Biochemist: The target is a DUF4288 domain-containing protein from Bacillales: MPNIKDIELYVPKNRKLNWAFFQETRCMAFLYSRLLPKLNGKENKGIQVFCVESLVYKEQIDRFDSITFNYLPVFVEADVEAFLANTSEEEKKEHALEIVHRGMKLAAHELSWDLSVLEDIYYTIKDLKYENIYPLLKKSSPNKKYTCTILCHHEVKSIDVYLEVKKRNGGVIKKEKLFSVDNTYEQNLFSDYGSLKWILNHKVEFADKDYKTVYTLTFLEKDTPEDLVWRIDKTRK

The starting minibinder is: MSEELKKILKEIKKILEEVESGSKDVPSLIVTVSEEDADELLDEINAIPGYKAFLSPIDPDKPNDFRITLFRKKKES

Predicted starting complex, target first:
Amino acid sequence: MPNIKDIELYVPKNRKLNWAFFQETRCMAFLYSRLLPKLNGKENKGIQVFCVESLVYKEQIDRFDSITFNYLPVFVEADVEAFLANTSEEEKKEHALEIVHRGMKLAAHELSWDLSVLEDIYYTIKDLKYENIYPLLKKSSPNKKYTCTILCHHEVKSIDVYLEVKKRNGGVIKKEKLFSVDNTYEQNLFSDYGSLKWILNHKVEFADKDYKTVYTLTFLEKDTPEDLVWRIDKTRK
Amino acid sequence: MSEELKKILKEIKKILEEVESGSKDVPSLIVTVSEEDADELLDEINAIPGYKAFLSPIDPDKPNDFRITLFRKKKES
């Protein structure tokens, strides 16, 4: 029996709103899903949270069994238009978390999960101030002195991609934003970028899968060991 | 109706037959159709007695890829 790995939010009655809604809630749906422990999905690998204006719509559907293809559907009442019209990103993150959490509590009832697990996730996200930051790729230099991490800052309307270098037994010595994407479905980013390589101990390359775009970080040492200089070059084909 | 849409509908009807026979094999049901064909597909599935469907876009970079969620009328026991 699979564990639940994914949470998706949808608007079944309005495909135009559904597109924007999926994108703008993905930061919280993905953050919540990243924090999931092993929860028995029975036949399901994910939860689909269907957002409706009135639960009367759910009552009309309740006379049907779902033929799920790896996802358990649950129904949550939400004002999608008000969510999309809100200009405060923090308020949108808060609202998205509430919708995800309500959907996951309904799933817990159906799948007999311990609700305290979900409450822990909910408050963890609040303690994180709704920040969804995670690695795309991570590689240590051959001499193990440095670790390069490609970090994603997953926001309401963008994923911001950073290159971070840490020294072993030390802190961050370089962090630089490389680009942003307005596609907030992280699986596309994961599928497009898969190469992070060290070339000796002084150069690291980050590239998309087709090597159409390559970012190269090169370390330039000066006269003293404390004076490490960094340069990032972008190459396009 | 396009030939691509006819093939998709045939595949969906085959899946529904497997569901009615009690199959537990749950394939991934992601289809690639235009917006016009997506609306027609939805109308055709919703016209099948005892079933209802929703189409959900799943990838903003692939706007013609949809996940199909199917609902079957509960059998009286």
């Amino acid at each position: 029996m699979p564990n639940i790995k994914d949470i998706e939010l949808y608007v079944p009655k309005n495909r135009k709103l559904n597109w924007a809604f999926f994108q703008e809630t993905r930061c919280m749906a993905f953050l919540y899903s990243r924090l999931l422990p092993k929860l028995n999905g029975k036949e399901n690998k994910g939860i689909q949270v269907f957002c409706v204006e009135s639960l009367v719509y759910k009552e009309q559907i309740d006379r049907f069994d779902s033929i799920t293809f790896n996802y358990l559907p649950v129904f949550v009442e939400a004002d999608v238009e008000a969510f999309l019209a809100n200009t405060s990103e923090e308020e949108k993150k808060e609202h998205a978390l509430e919708i995800v959490h309500r959907g996951m509590k309904l799933a817990a009832h159906e799948l007999s999960w311990d609700l305290s697990v979900l409450e822990d996730i909910y408050y963890t996200i609040k303690d994180l101030k709704y920040e969804n930051i995670y690695p795309l790729l991570k590689k240590s230099s051959p001499n193990k002195k440095y670790t390069c991490t490609i970090l994603c800052h997953h926001e309401v309307k963008s994923i911001d991609v950073y290159l971070e270098v840490k020294k072993r037994n030390g802190g961050v010595i370089k962090k630089e934003k490389l680009f942003s994407v307005d596609n907030t479905y992280e699986q596309n980013l994961f599928s497009d970028y898969g190469s992070l390589k060290w070339i000796l101990n002084h150069k690291v390359e980050f590239a998309d899968k087709d090597y159409k775009t390559v970012y190269t970080l090169t370390f330039l040492e000066k006269d003293t060991p404390e004076d490490l200089v960094w340069r990032i070059d972008k190459t396009r084909k | 109706m396009s030939e691509e849409l006819k093939k998709i509908l045939k595949e969906i009807k085959k899946i529904l037959e497997e569901v009615e026979s009690g199959s537990k094999d749950v394939p991934s049901l992601i289809v690639t159709v235009s917006e016009e064909d997506a609306d027609e597909l939805l109308d055709e599935i919703n016209a099948i007695p005892g079933y209802k469907a929703f189409l959900s876009p799943i990838d903003p970079d692939k706007p013609n890829d949809f996940r199909i969620t199917l609902f079957r009328k509960k059998k009286e026991s």

Structural biologist: Every structure and every change in binding discussed here is a computed prediction, not a measurement.

Biochemist: Is the binder improved by F71M?

Structural biologist: It appears so: predicted binding improves, and this mutant becomes the incumbent. On the binder's third strand, F71 lies against the target's I61, F64 and S66. Methionine keeps I61 and F64 and touches D65 in place of S66. A flexible hydrophobic chain may fit this patch more comfortably than a rigid ring.

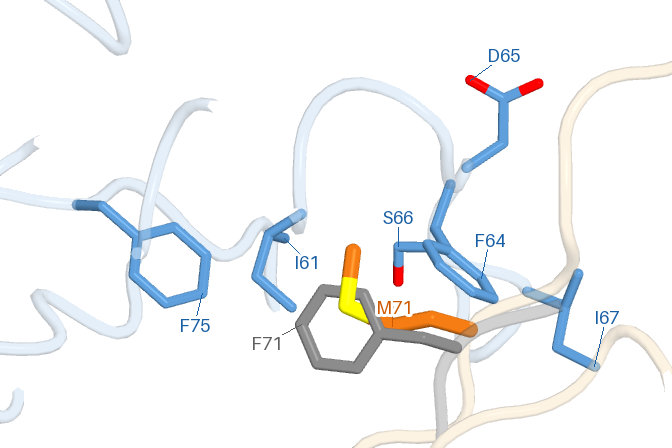
F71M, with the old side chain gray, the new one orange and target residues blue, including I61, F64, D65 and S66. In every panel, a dashed line is a polar contact in that particular model; the discussion ignores those that don't recur across predictions.

Biochemist: Is M71Q expected to increase affinity for the target?

Structural biologist: No, a large decrease is expected, so methionine stays. The mutant cannot be placed reliably on the target. Glutamine is about as long as methionine, which suggests that the target's I61 and F64 suit a nonpolar neighbor much better than an amide.

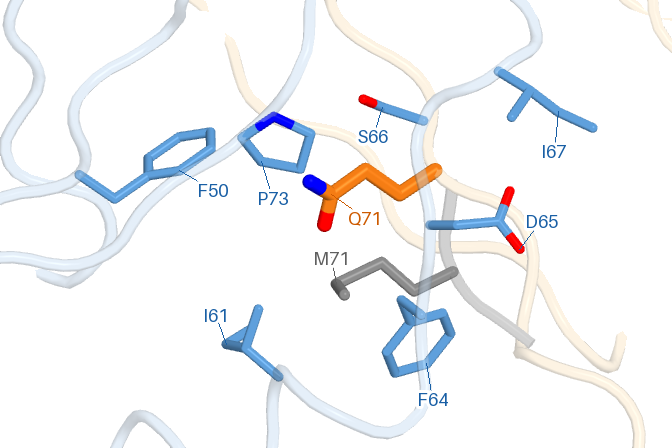
M71Q with target residues including I61, F64 and D65.

Biochemist: After S28G/M71L, does the binder attach better?

Structural biologist: No, it is predicted to attach about as before, and the incumbent stands. In a binder loop, glycine gives up serine's contact with the target's N70 and only grazes F69. Leucine keeps the target's F64 and D65, trading I61 for S66. Another hydrophobic residue seems tolerable at 71, though the two changes could offset each other.

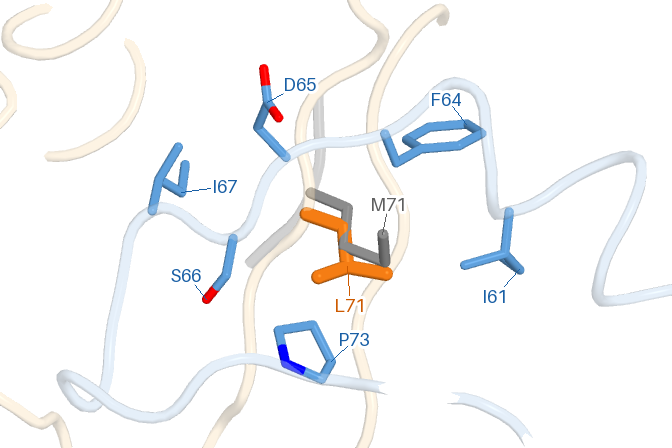
M71L with target residues including I61, F64, D65 and S66.

Biochemist: Does D59L improve the binder?

Structural biologist: It appears not; predicted binding worsens, and the change is dropped. The binder's D59, in a loop, hydrogen-bonds to the target's N183 and N188 and rests against Y185. With leucine, the binding arrangement becomes uncertain. Its side chain cannot form hydrogen bonds, probably a handicap beside these asparagines.

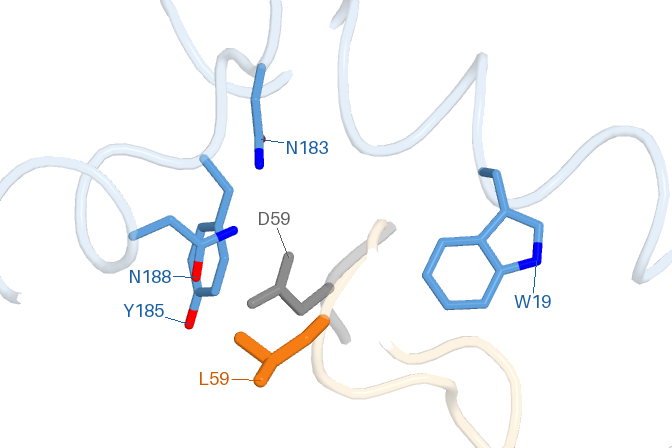
D59L with target residues W19, N183, Y185 and N188.

Biochemist: Should we expect higher affinity from K73E?

Structural biologist: Yes, a large increase is expected, making this the incumbent. Both side chains, on the binder's third strand, touch the target's F64, but glutamate adds a salt bridge to its R63. In the starting design, lysine puts a positive charge near that arginine, so relief of repulsion plausibly contributes. Elsewhere, the binder's S56 and P57 gain hydrogen bonds to the target's Q48 and Y10, respectively, while its D59 loses the bond to N183.

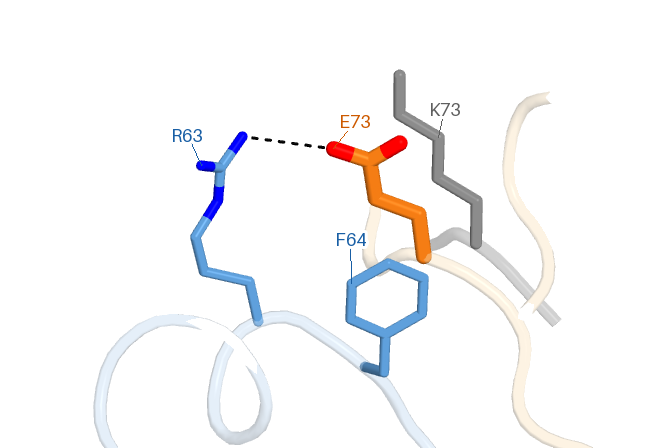
K73E with target residues R63 and F64.

Biochemist: Does the binder hold the target better after P27K/S28E?

Structural biologist: Yes, it is predicted to hold better, and both changes carry forward. The binder's P27 only skims the target's T68 and F69, whereas lysine forms a backbone hydrogen bond with F69. Unlike proline, it has a backbone NH to offer. Next door, serine's bond to the F69 backbone gives way to a glutamate bond with the target's N70. Either change could account for the gain.

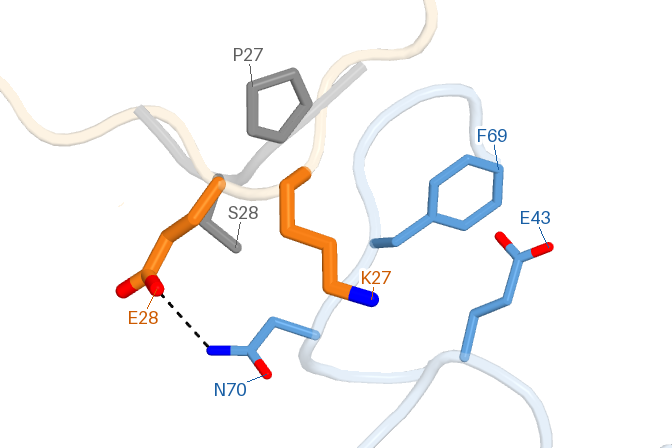
P27K/S28E with target residues E43, F69 and N70.

Biochemist: Is K52R/S56T an improvement?

Structural biologist: It appears not; predicted binding is far worse, and neither change is kept. Both sit on the binder's second strand. Arginine touches the target's I61 and F64 just as lysine does. Threonine still meets the target's Y10 but lacks serine's hydrogen bond to Q48. Its extra methyl may disturb that geometry, although arginine could share the blame.

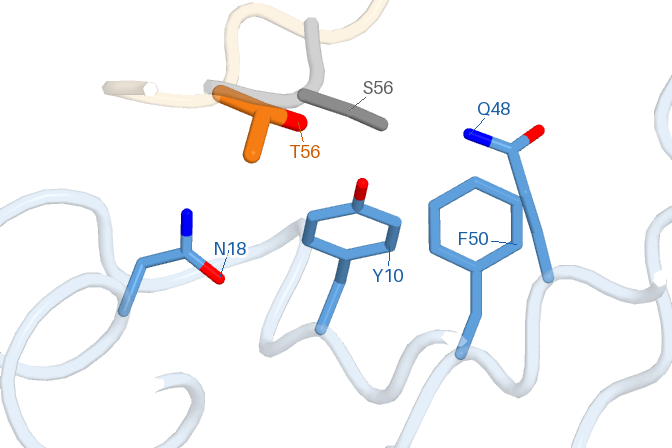
S56T with target residues Y10, N18, Q48 and F50.

Biochemist: Is D25G/D59N expected to raise affinity?

Structural biologist: Yes, an increase is expected, and this becomes the incumbent. Binder loop position 25 makes only glancing contact either way. Asparagine at 59 preserves the hydrogen bond to the target's N188 and leans on Y185, so a polar group seems sufficient without a charge. The binder's V26 also gains a backbone bond with the target's I67, perhaps because glycine frees the loop. The two contributions cannot be separated.

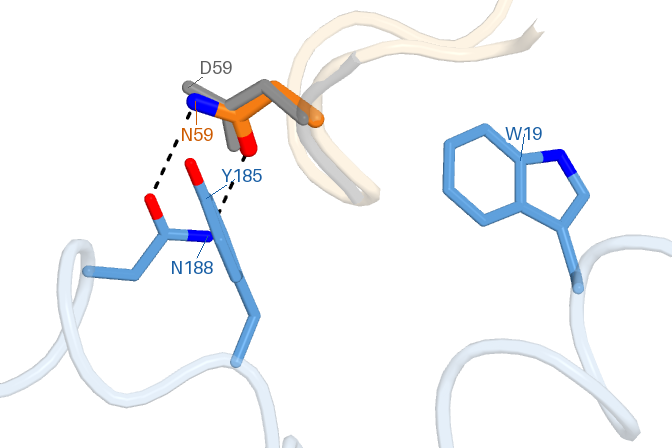
D59N with target residues W19, Y185 and N188.

Biochemist: With K52N/F54K, does the binder attach more firmly?

Structural biologist: No, it is predicted to attach much less well, so the incumbent remains. The binder's K52 lies along the target's I61 and F64, and its F54 nestles among P12, I61 and F75. No dependable bound structure emerges for the mutant. Shortening one side chain and replacing the other's ring with a charge probably leaves this hydrophobic surface poorly covered.

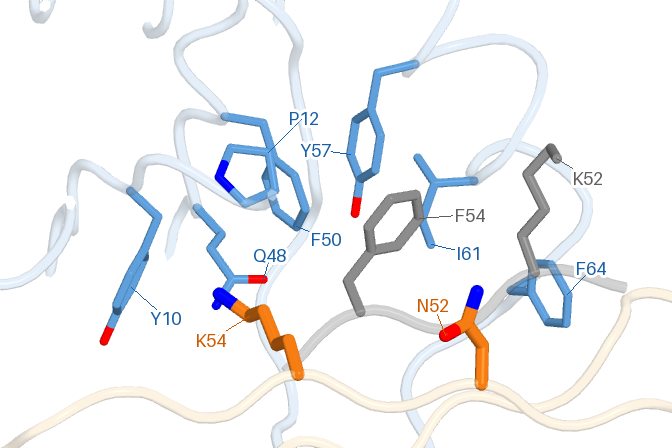
K52N/F54K with target residues including P12, I61 and F64.

Biochemist: Is the binder improved by P57A/L70I?

Structural biologist: It appears not; predicted binding falls sharply, and both changes are discarded. On the binder's second strand, P57 fits against the target's Y10, N18 and W19, and its backbone hydrogen-bonds to Y10. Alanine retains only W19. Isoleucine on the third strand keeps leucine's contacts with the target's I67 and T68, but the binder's V26 loses its backbone bonds to I67 and F69. Either the missing proline ring or isoleucine's different branching could be responsible.

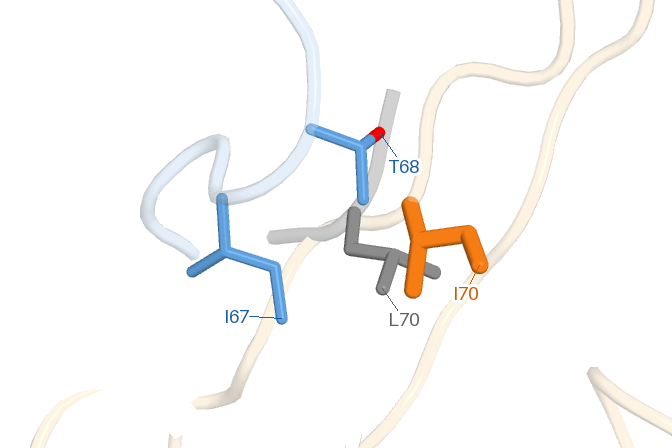
L70I with target residues I67 and T68.

Biochemist: Would A38E/T69I be expected to increase affinity?

Structural biologist: No, a decrease is expected, and the incumbent stays. On the binder's second helix, A38 hardly reaches the target's R15. Glutamate forms a salt bridge there, but the binder's E35 and D39 lose theirs, so the arginine merely changes partners. On the third strand, isoleucine keeps threonine's contacts with the target's F50 and P73 but lacks the hydroxyl that bonds to Q48, which may be the cost.

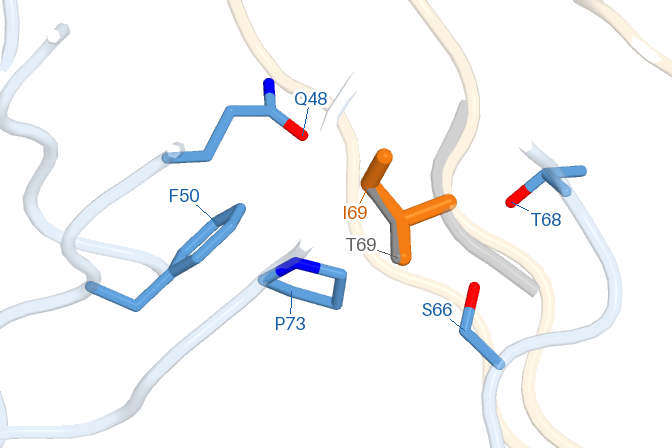
T69I with target residues including Q48, F50 and P73.

Biochemist: Does the binder attach better after G25D/E28S?

Structural biologist: No, it is predicted to attach far less well, and neither reversion is kept. Aspartate makes fuller contact with the target's F69 than glycine does, but the shorter serine loses glutamate's hydrogen bond to N70. The binder's K24 also leaves F69, and its V26 loses the backbone bond to I67. Together, G25 and E28 seem to help seat this loop.

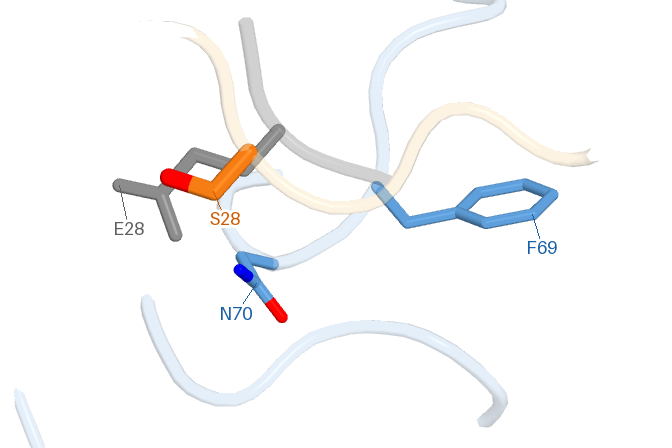
E28S with target residues F69 and N70.

Biochemist: Does E28F/P60A make a better binder?

Structural biologist: It appears not; predicted binding worsens greatly, leaving the incumbent in place. Phenylalanine forfeits the hydrogen bond to the target's N70 and finds no stable partner. In another binder loop, P60 touches the target's W19, Q23, N183 and Y185, while alanine reaches only W19. Both losses could matter, and proline's stiffening of the loop may be missed too.

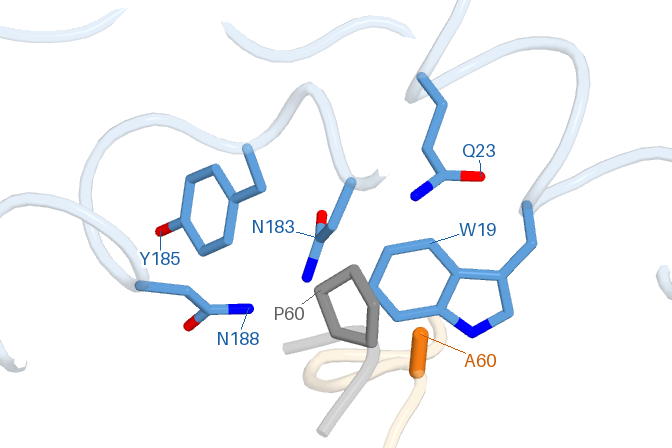
P60A with target residues including W19, Q23, N183 and Y185.

Biochemist: Is an affinity gain expected from S56L/R72W?

Structural biologist: No, a large decrease is expected, so both changes are dropped. Leucine touches the target's Y10 and F50 but cannot make serine's hydrogen bond to Q48. Tryptophan, on the binder's third strand, keeps arginine's backbone bond to the target's D65 and spreads over D65, S66 and I67. Meanwhile, the binder's V26 loses its backbone bonds to I67 and F69. The added bulk may unseat that loop.

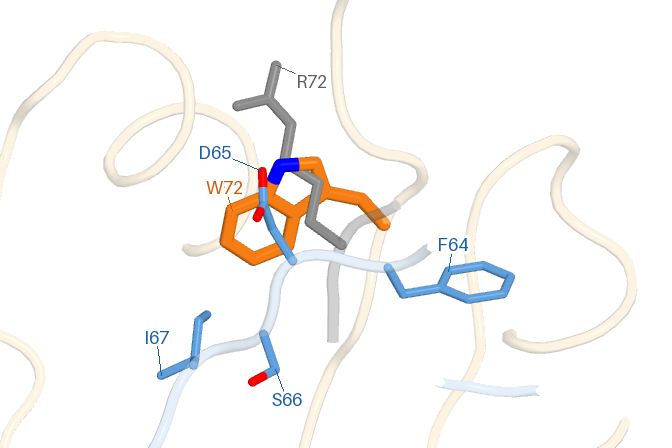
R72W, with the old binder laid onto the new pose, and target residues F64, D65, S66 and I67.

Biochemist: After K52W, does the binder attach better?

Structural biologist: No, it is predicted to attach less well, and lysine stays. Tryptophan keeps the target's I61 and F64 and adds Y57 and Q60, but the binder's M71 loses touch with I61 and F75. The large ring may gain its contacts at the methionine's expense.

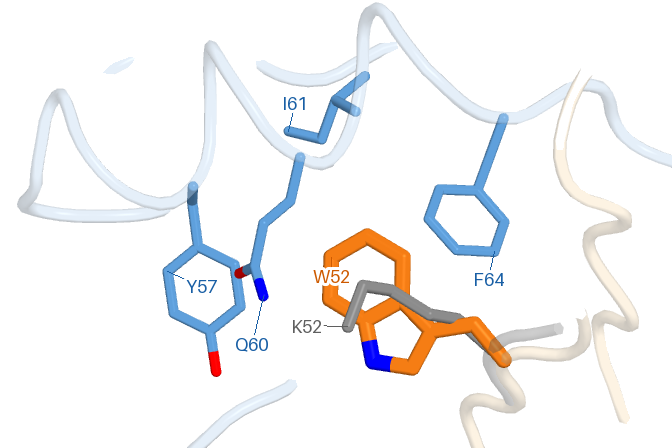
K52W with target residues Y57, Q60, I61 and F64.

Biochemist: Which design is best overall?

Structural biologist: The incumbent, carrying D25G/P27K/S28E/D59N/F71M/K73E. It has a confidently modelled interface and is predicted to bind far better than the start: MSEELKKILKEIKKILEEVESGSKGVKELIVTVSEEDADELLDEINAIPGYKAFLSPINPDKPNDFRITLMREKKES

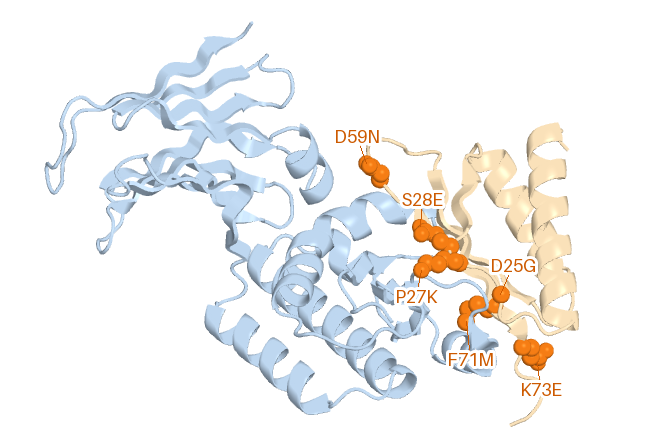
The whole final complex, with the target pale blue, the binder pale orange and side chains that differ from the start as orange spheres.

Biochemist: What does this target want from a binder?

Structural biologist: The predictions favor backbone pairing with the target's R63 to F69 stretch, through binder positions 26, 70, 72 and 74. Around the target's I61, F64 and F75, they favor a flexible hydrophobic residue at binder position 71, with F54 and the slender K52 alongside. Glutamate is preferred to lysine at 73, near the target's R63, although that salt bridge is absent from the final model.

With less certainty, because the changes mostly come in pairs, they favor binder prolines at 57 and 60 against the target's W19, small hydroxyl side chains at 56 and 69 for Q48, asparagine at 59 for N188, and glycine at 25 with glutamate at 28 near F69 and N70. They argue against a polar amide at 71, hydrophobic replacements for those hydrogen-bonding residues, and bulk that gains contacts while displacing its neighbors.